Scientist: The target is the UPF0374 protein from Paenibacillaceae.

Target sequence: MNKPVTIQAYKFGGRLHYEWQAEIVQQTEQYVMVLCQANRTFIHHTKGTTFTIPYPSLEVFYFDQWYTAAISFQAEERLMYYCNIAMPVKLQNDVLSFVDLDLDYLKEPDEDWKVVDREEFERHQQQYSYPAELVEQAEQGLQTLQQVVASGQFPFDGSINYALLKQSLQGTAIADFK

Starting binder: MLNVFELIDKAEELPDAGDRLILRERYPGRIVAIVMERQEDPDTGTTEIRIYLRPARDDDVDDEVR

Predicted starting complex, target first:
């Protein structure tokens, strides 16, 4: 039904850091949306630890934006938003890969949006020799993401909800609508 | 409430194979237990941490890391 895909998050410099399994449920020219099922395998490659993750999620990866958006469903009406600042995604050979750039923008239930890991971003600029252009793109990506959130644009417009999750879990591909 | 990466970070604090941690979270209309169990594959030495949800139980407050 849905097309299987492997998600790979790299650190800058080509190091594979995280890996998890998903299924493509929608693809447009701008983004690919995947379903990550509960109990999926999640690999922390740096530490060699494998996890099972209890929350299903719908996750959006952009071909032309410097952020991702993951919507985790902790209960029917209890959504958690987690957005990585990252280089635009590449899709090749059933692998979605992206380079994570440390900064995250997230919203937990009943809390306001917040930026996290800025100290790590600043430390990694020195440790991994981020080019100035990369730093500028990451900061612009965060600003753009914050504006998209504030204006209530997809995927922060309520269209990624429990009904969509249930439809995706039945293996039905999501039509090109929002 | 813990996102996936906070959950992973918390689970990695489990020091030994066989260790277990239970967190209680208030969800709409119920209390949920988030259970984290650390295991090691005896053949490969690979660490697996299972994270799953279940209804909270009255006796969860006495669960201990092993």
């Amino acid at each position: 039904m849905n097309k299987p895909v492997t998600i790979q998050a790299y650190k800058f410099g080509g190091r594979l850091h995280y890996e998890w399994q998903a299924e493509i449920v929608q693809q447009t020219e701008q983004y690919v949306m995947v379903l990550c099922q509960a109990n999926r395998t999640f690999i922390h490659h740096t530490k060699g630890t494998t996890f099972t993750i209890p929350y299903p999620s719908l996750e959006v990866f952009y071909f032309d934006q410097w952020y991702t958006a993951a919507i985790s469903f902790q209960a029917e009406e209890r959504l958690m938003y987690y957005c990585n600042i990252a280089m635009p995604v590449k899709l090749q050979n059933d692998v979605l890969s992206f380079v994570d750039l440390d900064l995250d923008y997230l919203k937990e239930p009943d809390e306001d949006w917040k930026v996290v890991d800025r100290e790590e971003f600043e430390r990694h600029q020195q440790q991994y020799s981020y080019p100035a252009e990369l730093v500028e793109q990451a900061e612009q990506g965060l600003q753009t993401l914050q504006q998209v959130v504030a204006s209530g644009q997809f995927p922060f417009d309520g269209s990624i909800n429990y009904a969509l999750l249930k439809q995706s879990l039945q293996g039905t591909a999501i039509a090109d609508f929002k | 409430m813990l996102n996936v990466f906070e959950l992973i970070d918390k689970a990695e604090e489990l020091p030994d194979a066989g260790d277990r941690l239970i967190l209680r979270e208030r969800y709409p209309g119920r209390i949920v237990a988030i259970v984290m169990e650390r295991q090691e594959d005896p053949d490969t030495g690979t660490t697996e941490i299972r994270i799953y949800l279940r209804p909270a139980r009255d006796d969860d407050v006495d669960d201990e890391v092993r």

Every structure and change in binding here comes from computer prediction, not laboratory measurement.

The first candidate has N3I and V4S. Binder N3 rests against target M80 and Y82, and V4, in the first helix, against target I53. Should it bind worse than the parent sequence, our best so far?

Colleague: Yes, far worse, with no reliable binding position predicted. Serine may give up a useful hydrophobic contact, but either replacement could be responsible.

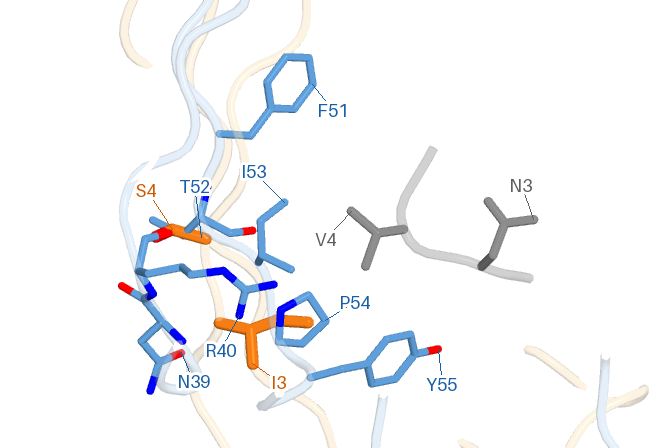
V4S and N3I on the earlier pose near target I53 and P54, with old side chains gray, new ones orange and target residues blue. Here and below, any dashes link polar atoms that lie close in one sampled model; only those that persist from model to model count as bonds in the text.

Scientist: Is P28L a gain or a loss? This loop proline only grazes target R78.

Colleague: A large predicted loss, leaving the binder's placement uncertain. That faint contact doesn't explain it.

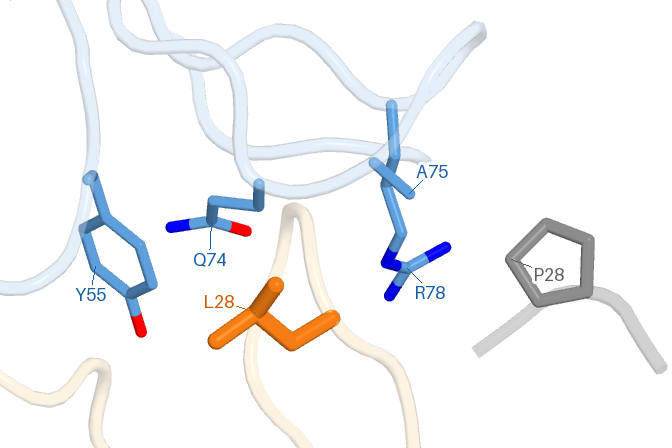
P28L on the earlier pose, near target Q74 and R78.

Scientist: Next come E6Q, E12F and I34V. Helix residue E6 sits near the like-charged target E108, E12 touches target F51 and forms a salt bridge with K47, and strand residue I34 brushes target Y55. The consequence, briefly?

Colleague: Steep predicted decline. No dependable complex emerges. Phenylalanine may be too bulky at 12, though the three effects can't be separated.

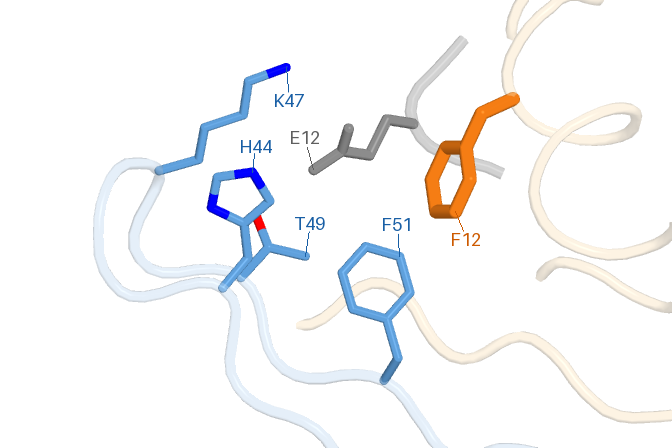
E12F on the earlier pose, near target K47 and F51.

Scientist: Y52, in the binder's third strand, hardly reaches target P54. Which way does binding move with Y52M?

Colleague: Sharply downward in the prediction, with no settled pose. With so little target contact, the tyrosine may instead support the binder's fold.

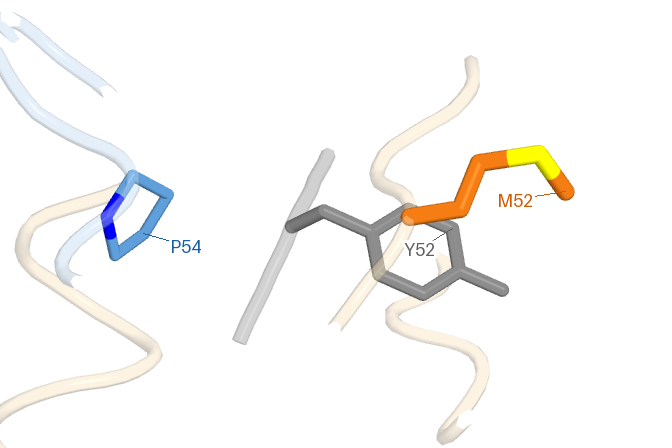
Y52M on the earlier pose, beside target P54.

Scientist: What about E48I with D63T? Third-strand E48 skims target T50 and T52, while loop residue D63 has no lasting contact. Stronger or weaker?

Colleague: A stronger binder, as modelled, so this becomes the parent sequence. I48 just brushes target T50 and T63 makes no stable contact, so packing doesn't explain it. Isoleucine's preference for strands might help, but neither replacement is tested alone.

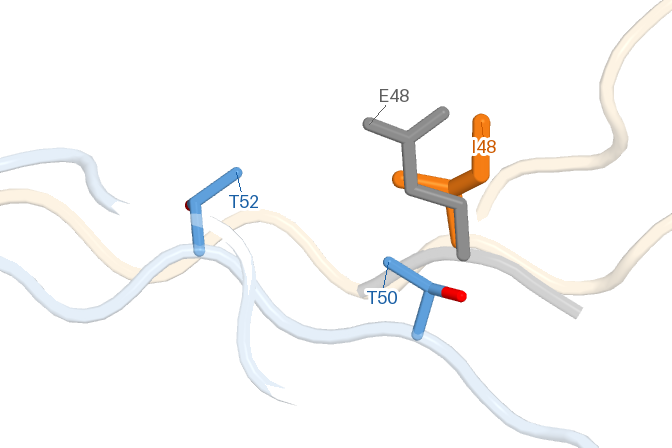
E48I beside target T50 and T52.

Scientist: Now T46V and I51W, both in that strand. T46 grazes target G48 and T50, while I51 lies against target P54 and shares backbone hydrogen bonds with T52. Should binding be worse?

Colleague: Yes, far worse is expected, and the binder can't be placed reliably. Tryptophan may disturb the pairing of binder and target strands, though T46V could contribute.

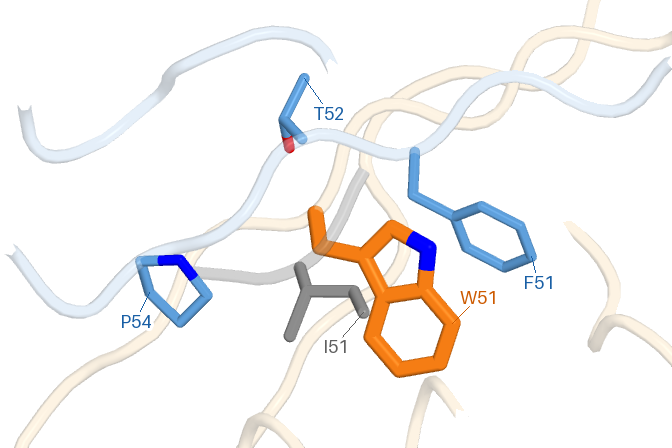
I51W on the earlier pose, near target T52 and P54.

Scientist: Is E6L with I51A a gain or a loss? These replace the acid near target E108 and the same isoleucine against P54.

Colleague: A heavy computed loss, with no trustworthy pose. Alanine offers less packing and weaker strand preference, which may outweigh any relief of charge repulsion.

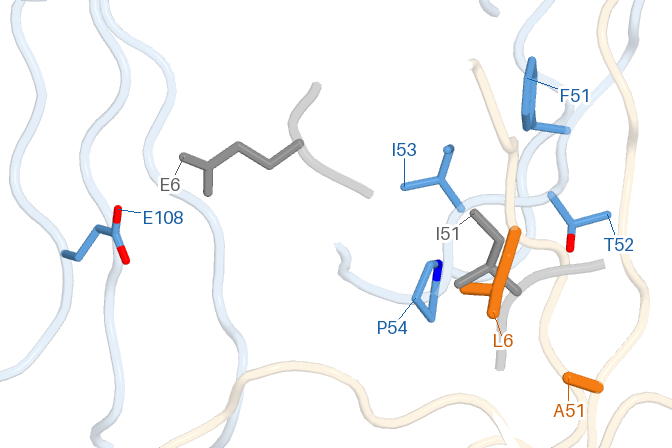
I51A and E6L on the earlier pose, with target P54 and E108.

Scientist: And the consequence of Y27H with I51F? First-strand Y27 contacts target Q74, A75 and R78, and I51 still pairs with target T52.

Colleague: Marked predicted decline. H27 retains only target R78. The new phenylalanine keeps the backbone bonds and touches target F51 and P54, but binder I8 loses target I53, and E12 loses target F51. The ring may be nudging the helix away, though histidine could share the blame.

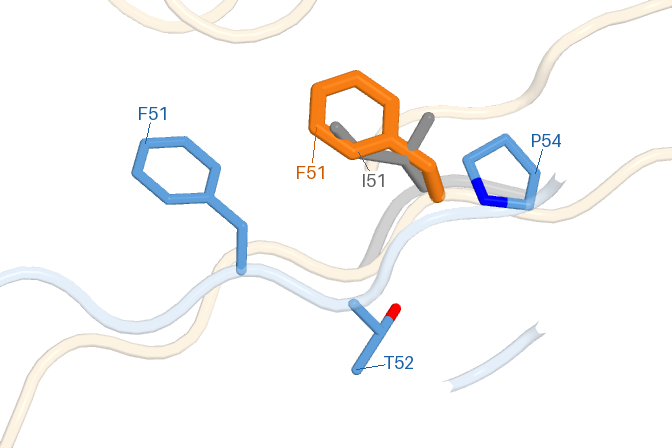
I51F among target F51, T52 and P54.

Scientist: Where does binding go with E12L, P28L and T46R? E12 contacts target K47 and F51, P28 grazes target R78, and T46 skims target G48 and T50.

Colleague: Upward, in the prediction, and all three join the parent sequence. L12 gives up the salt bridge but nestles against target K47, T49 and F51. L28 meets target F73 and F177, and R46 rests on target G48. Binder Y27 trades target A75 and R78 for Y55, while binder R30 and L53 reach target F177 and I174, respectively. Broader hydrophobic contact plausibly helps. Since P28L alone fared badly, its effect seems to depend on the surrounding sequence.

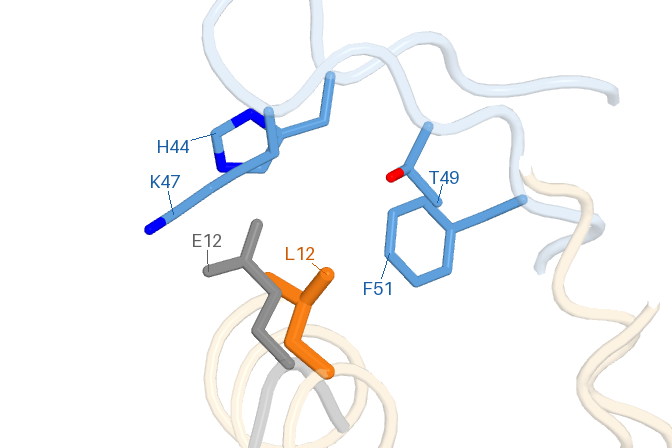
E12L near target K47, T49 and F51.

Scientist: Is I51L alone stronger or weaker? The isoleucine still touches target P54 and pairs with T52.

Colleague: Much weaker, as computed. Leucine touches target F51 and P54 and makes a backbone hydrogen bond to T52, but the backbone-to-backbone pairing goes. Binder R46 loses target G48, and binder P55 loses target A173. Isoleucine's branching next to the backbone may hold the strand in shape, a feature tryptophan, alanine, phenylalanine and leucine all lack.

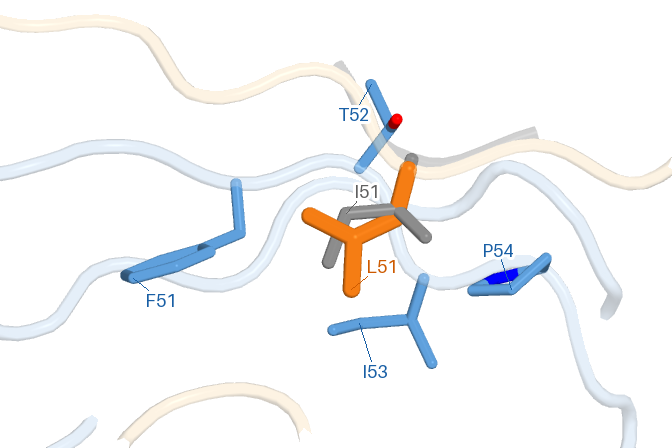
I51L near target F51, T52 and P54.

Scientist: Should N3L with I51L bind worse than the parent sequence? N3 touches target M80 and Y82, and I51 target P54.

Colleague: Yes, far worse, with no credible pose predicted. I51L already hurts alone, and N3L doesn't rescue it.

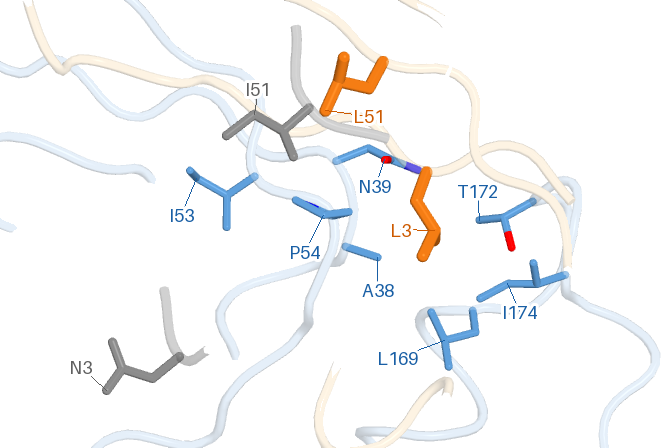
I51L and N3L on the earlier pose, with target N39, I53 and P54.

Scientist: Loop residue D43 has no consistent contact with the target. Is D43E a gain or a loss?

Colleague: A predicted gain, and it enters the parent sequence. E43 makes no consistent contact either, while target M80 switches from binder N3 to M1. The contacts offer no clear reason.

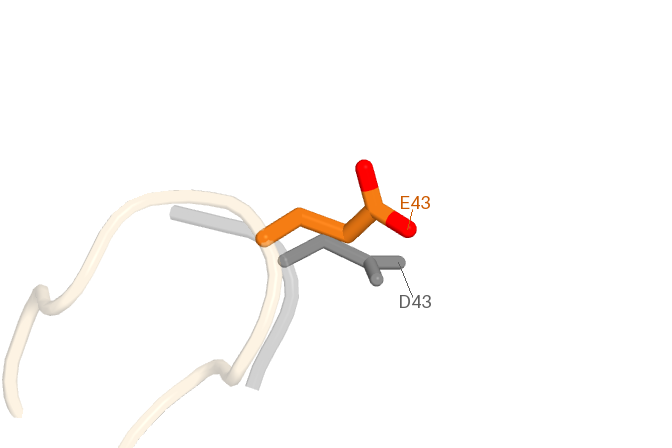
D43E, with no target residue close enough to draw.

Scientist: Third-strand T47 touches target T49 and pairs its backbone with T50. What is the consequence of T47P?

Colleague: Severe predicted decline, with no convincing pose. Proline lacks a backbone amide hydrogen and distorts strands, so it probably breaks the pairing.

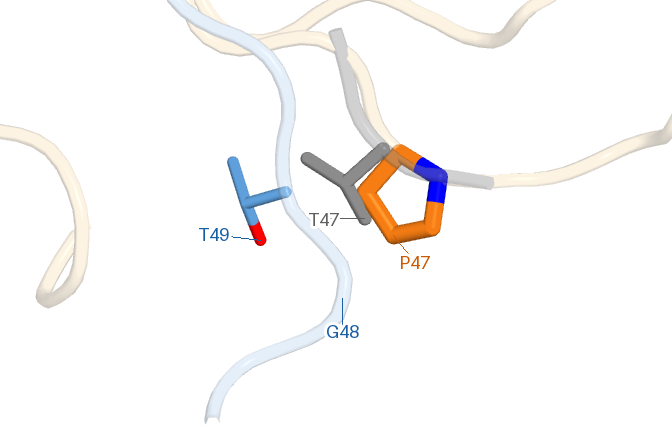
T47P on the earlier pose, near target G48 and T49.

Scientist: Which way with V4L, E25A and R50N? V4 contacts target I53. In the strands, E25 grazes target Y55 and Q74, and R50 grazes target T52.

Colleague: Far downward, as modelled. L4 touches target I53, P54 and Y55 and makes a backbone hydrogen bond to Q74. A25 brushes target A75 and E76, N50 hydrogen-bonds to target T52, and binder Y27 regains target A75. But the pose shifts, and binder M1 loses target Y55, Q74 and M80. The larger leucine may displace it, though no replacement is isolated.

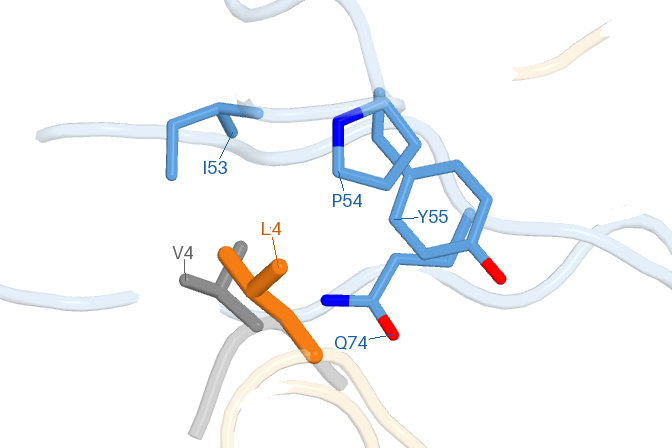
V4L near target I53, Y55 and Q74, with the old binder laid onto the new pose.

Scientist: Stronger or weaker with F5K and T47P? Helix residue F5 lies against target Y18 and Y82, and T47 pairs with target T50.

Colleague: Much weaker by prediction, with its position unresolved. The proline is damaging enough alone to mask whatever lysine does.

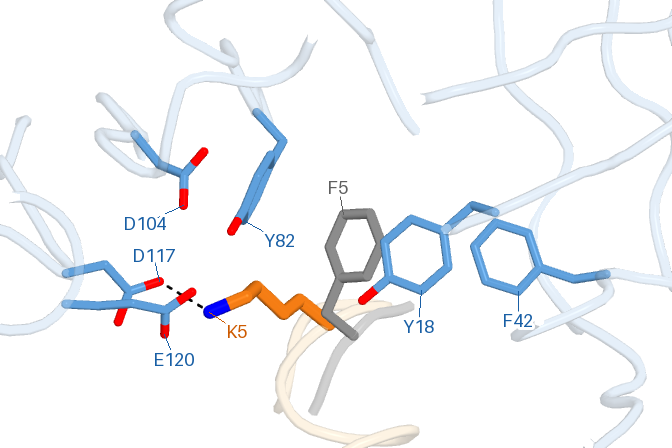
F5K near target Y18, F42 and Y82.

Scientist: Should R50W, Y52F and R54G together bind worse? These third-strand residues lightly touch the target: R50 at T52, Y52 at P54, and R54 at A173 and I174.

Colleague: Yes, predicted binding is far worse, with no reliable arrangement. Flexible glycine or bulky tryptophan could unsettle the strand, but such faint contacts identify no culprit.

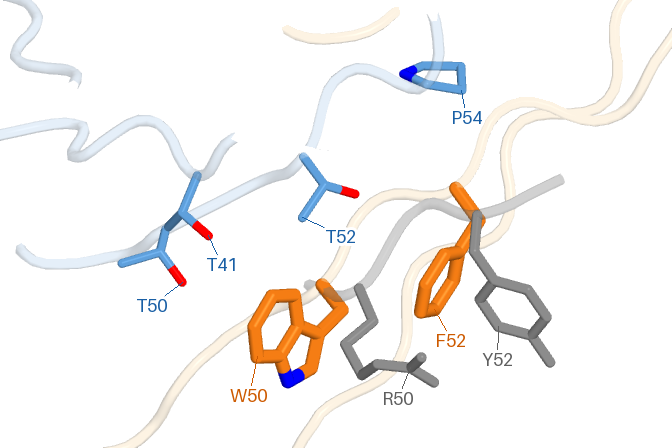
R50W and Y52F near target T50, T52 and P54.

Scientist: Is V4L with F5K a gain or a loss? V4 contacts target I53, and F5 target Y18 and Y82.

Colleague: A large expected loss, without a dependable pose. Lysine puts a charge against aromatic rings and leucine may crowd its site, so either could contribute.

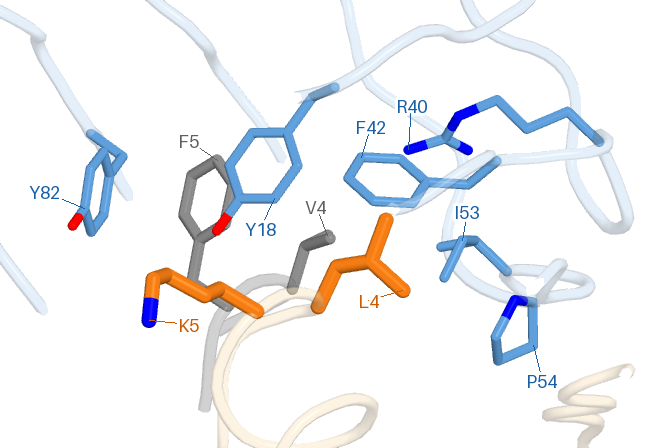
V4L and F5K on the earlier pose, near target Y18, I53 and Y82.

Scientist: Which design is best overall?

Colleague: The one carrying E12L, P28L, D43E, T46R, E48I and D63T. It has a confidently modelled interface and is predicted to bind far better than the start.

Final binder: MLNVFELIDKALELPDAGDRLILRERYLGRIVAIVMERQEDPETGRTIIRIYLRPARDDDVDTEVR

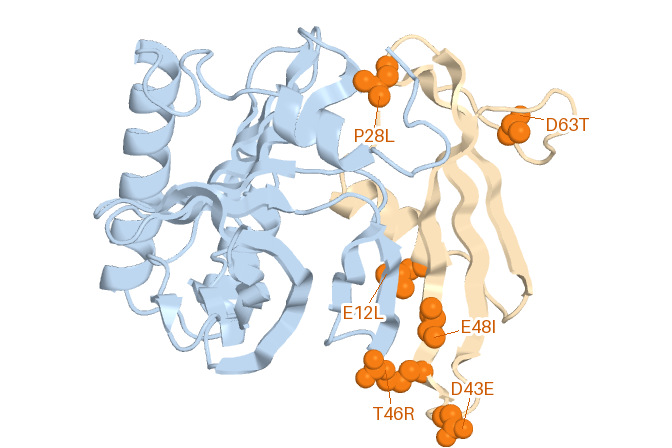
The final complex, target pale blue and binder pale orange, with changed side chains as orange spheres.

Scientist: What does this target want from a binder?

Colleague: The predictions favor an intact strand, with binder T47, I49 and I51, all branched next to the backbone, pairing with target T50 and T52. Beside it, they favor a hydrophobic helix face: binder V4 on target I53, F5 on Y18 and Y82, L7 on P54 and Y55, I8 on F42, and A11 and L12 on F51. Nonpolar groups at binder 27, 28, 32, 53 and 55 cover the patch around target F73, I174 and F177, though leucine at 28 is favored only alongside other replacements.

The predictions argue against proline at binder 47, methionine at 52 and giving up isoleucine at 51. Replacements at 3 through 6 also fare badly, but only combinations are tested, so that warning is less certain.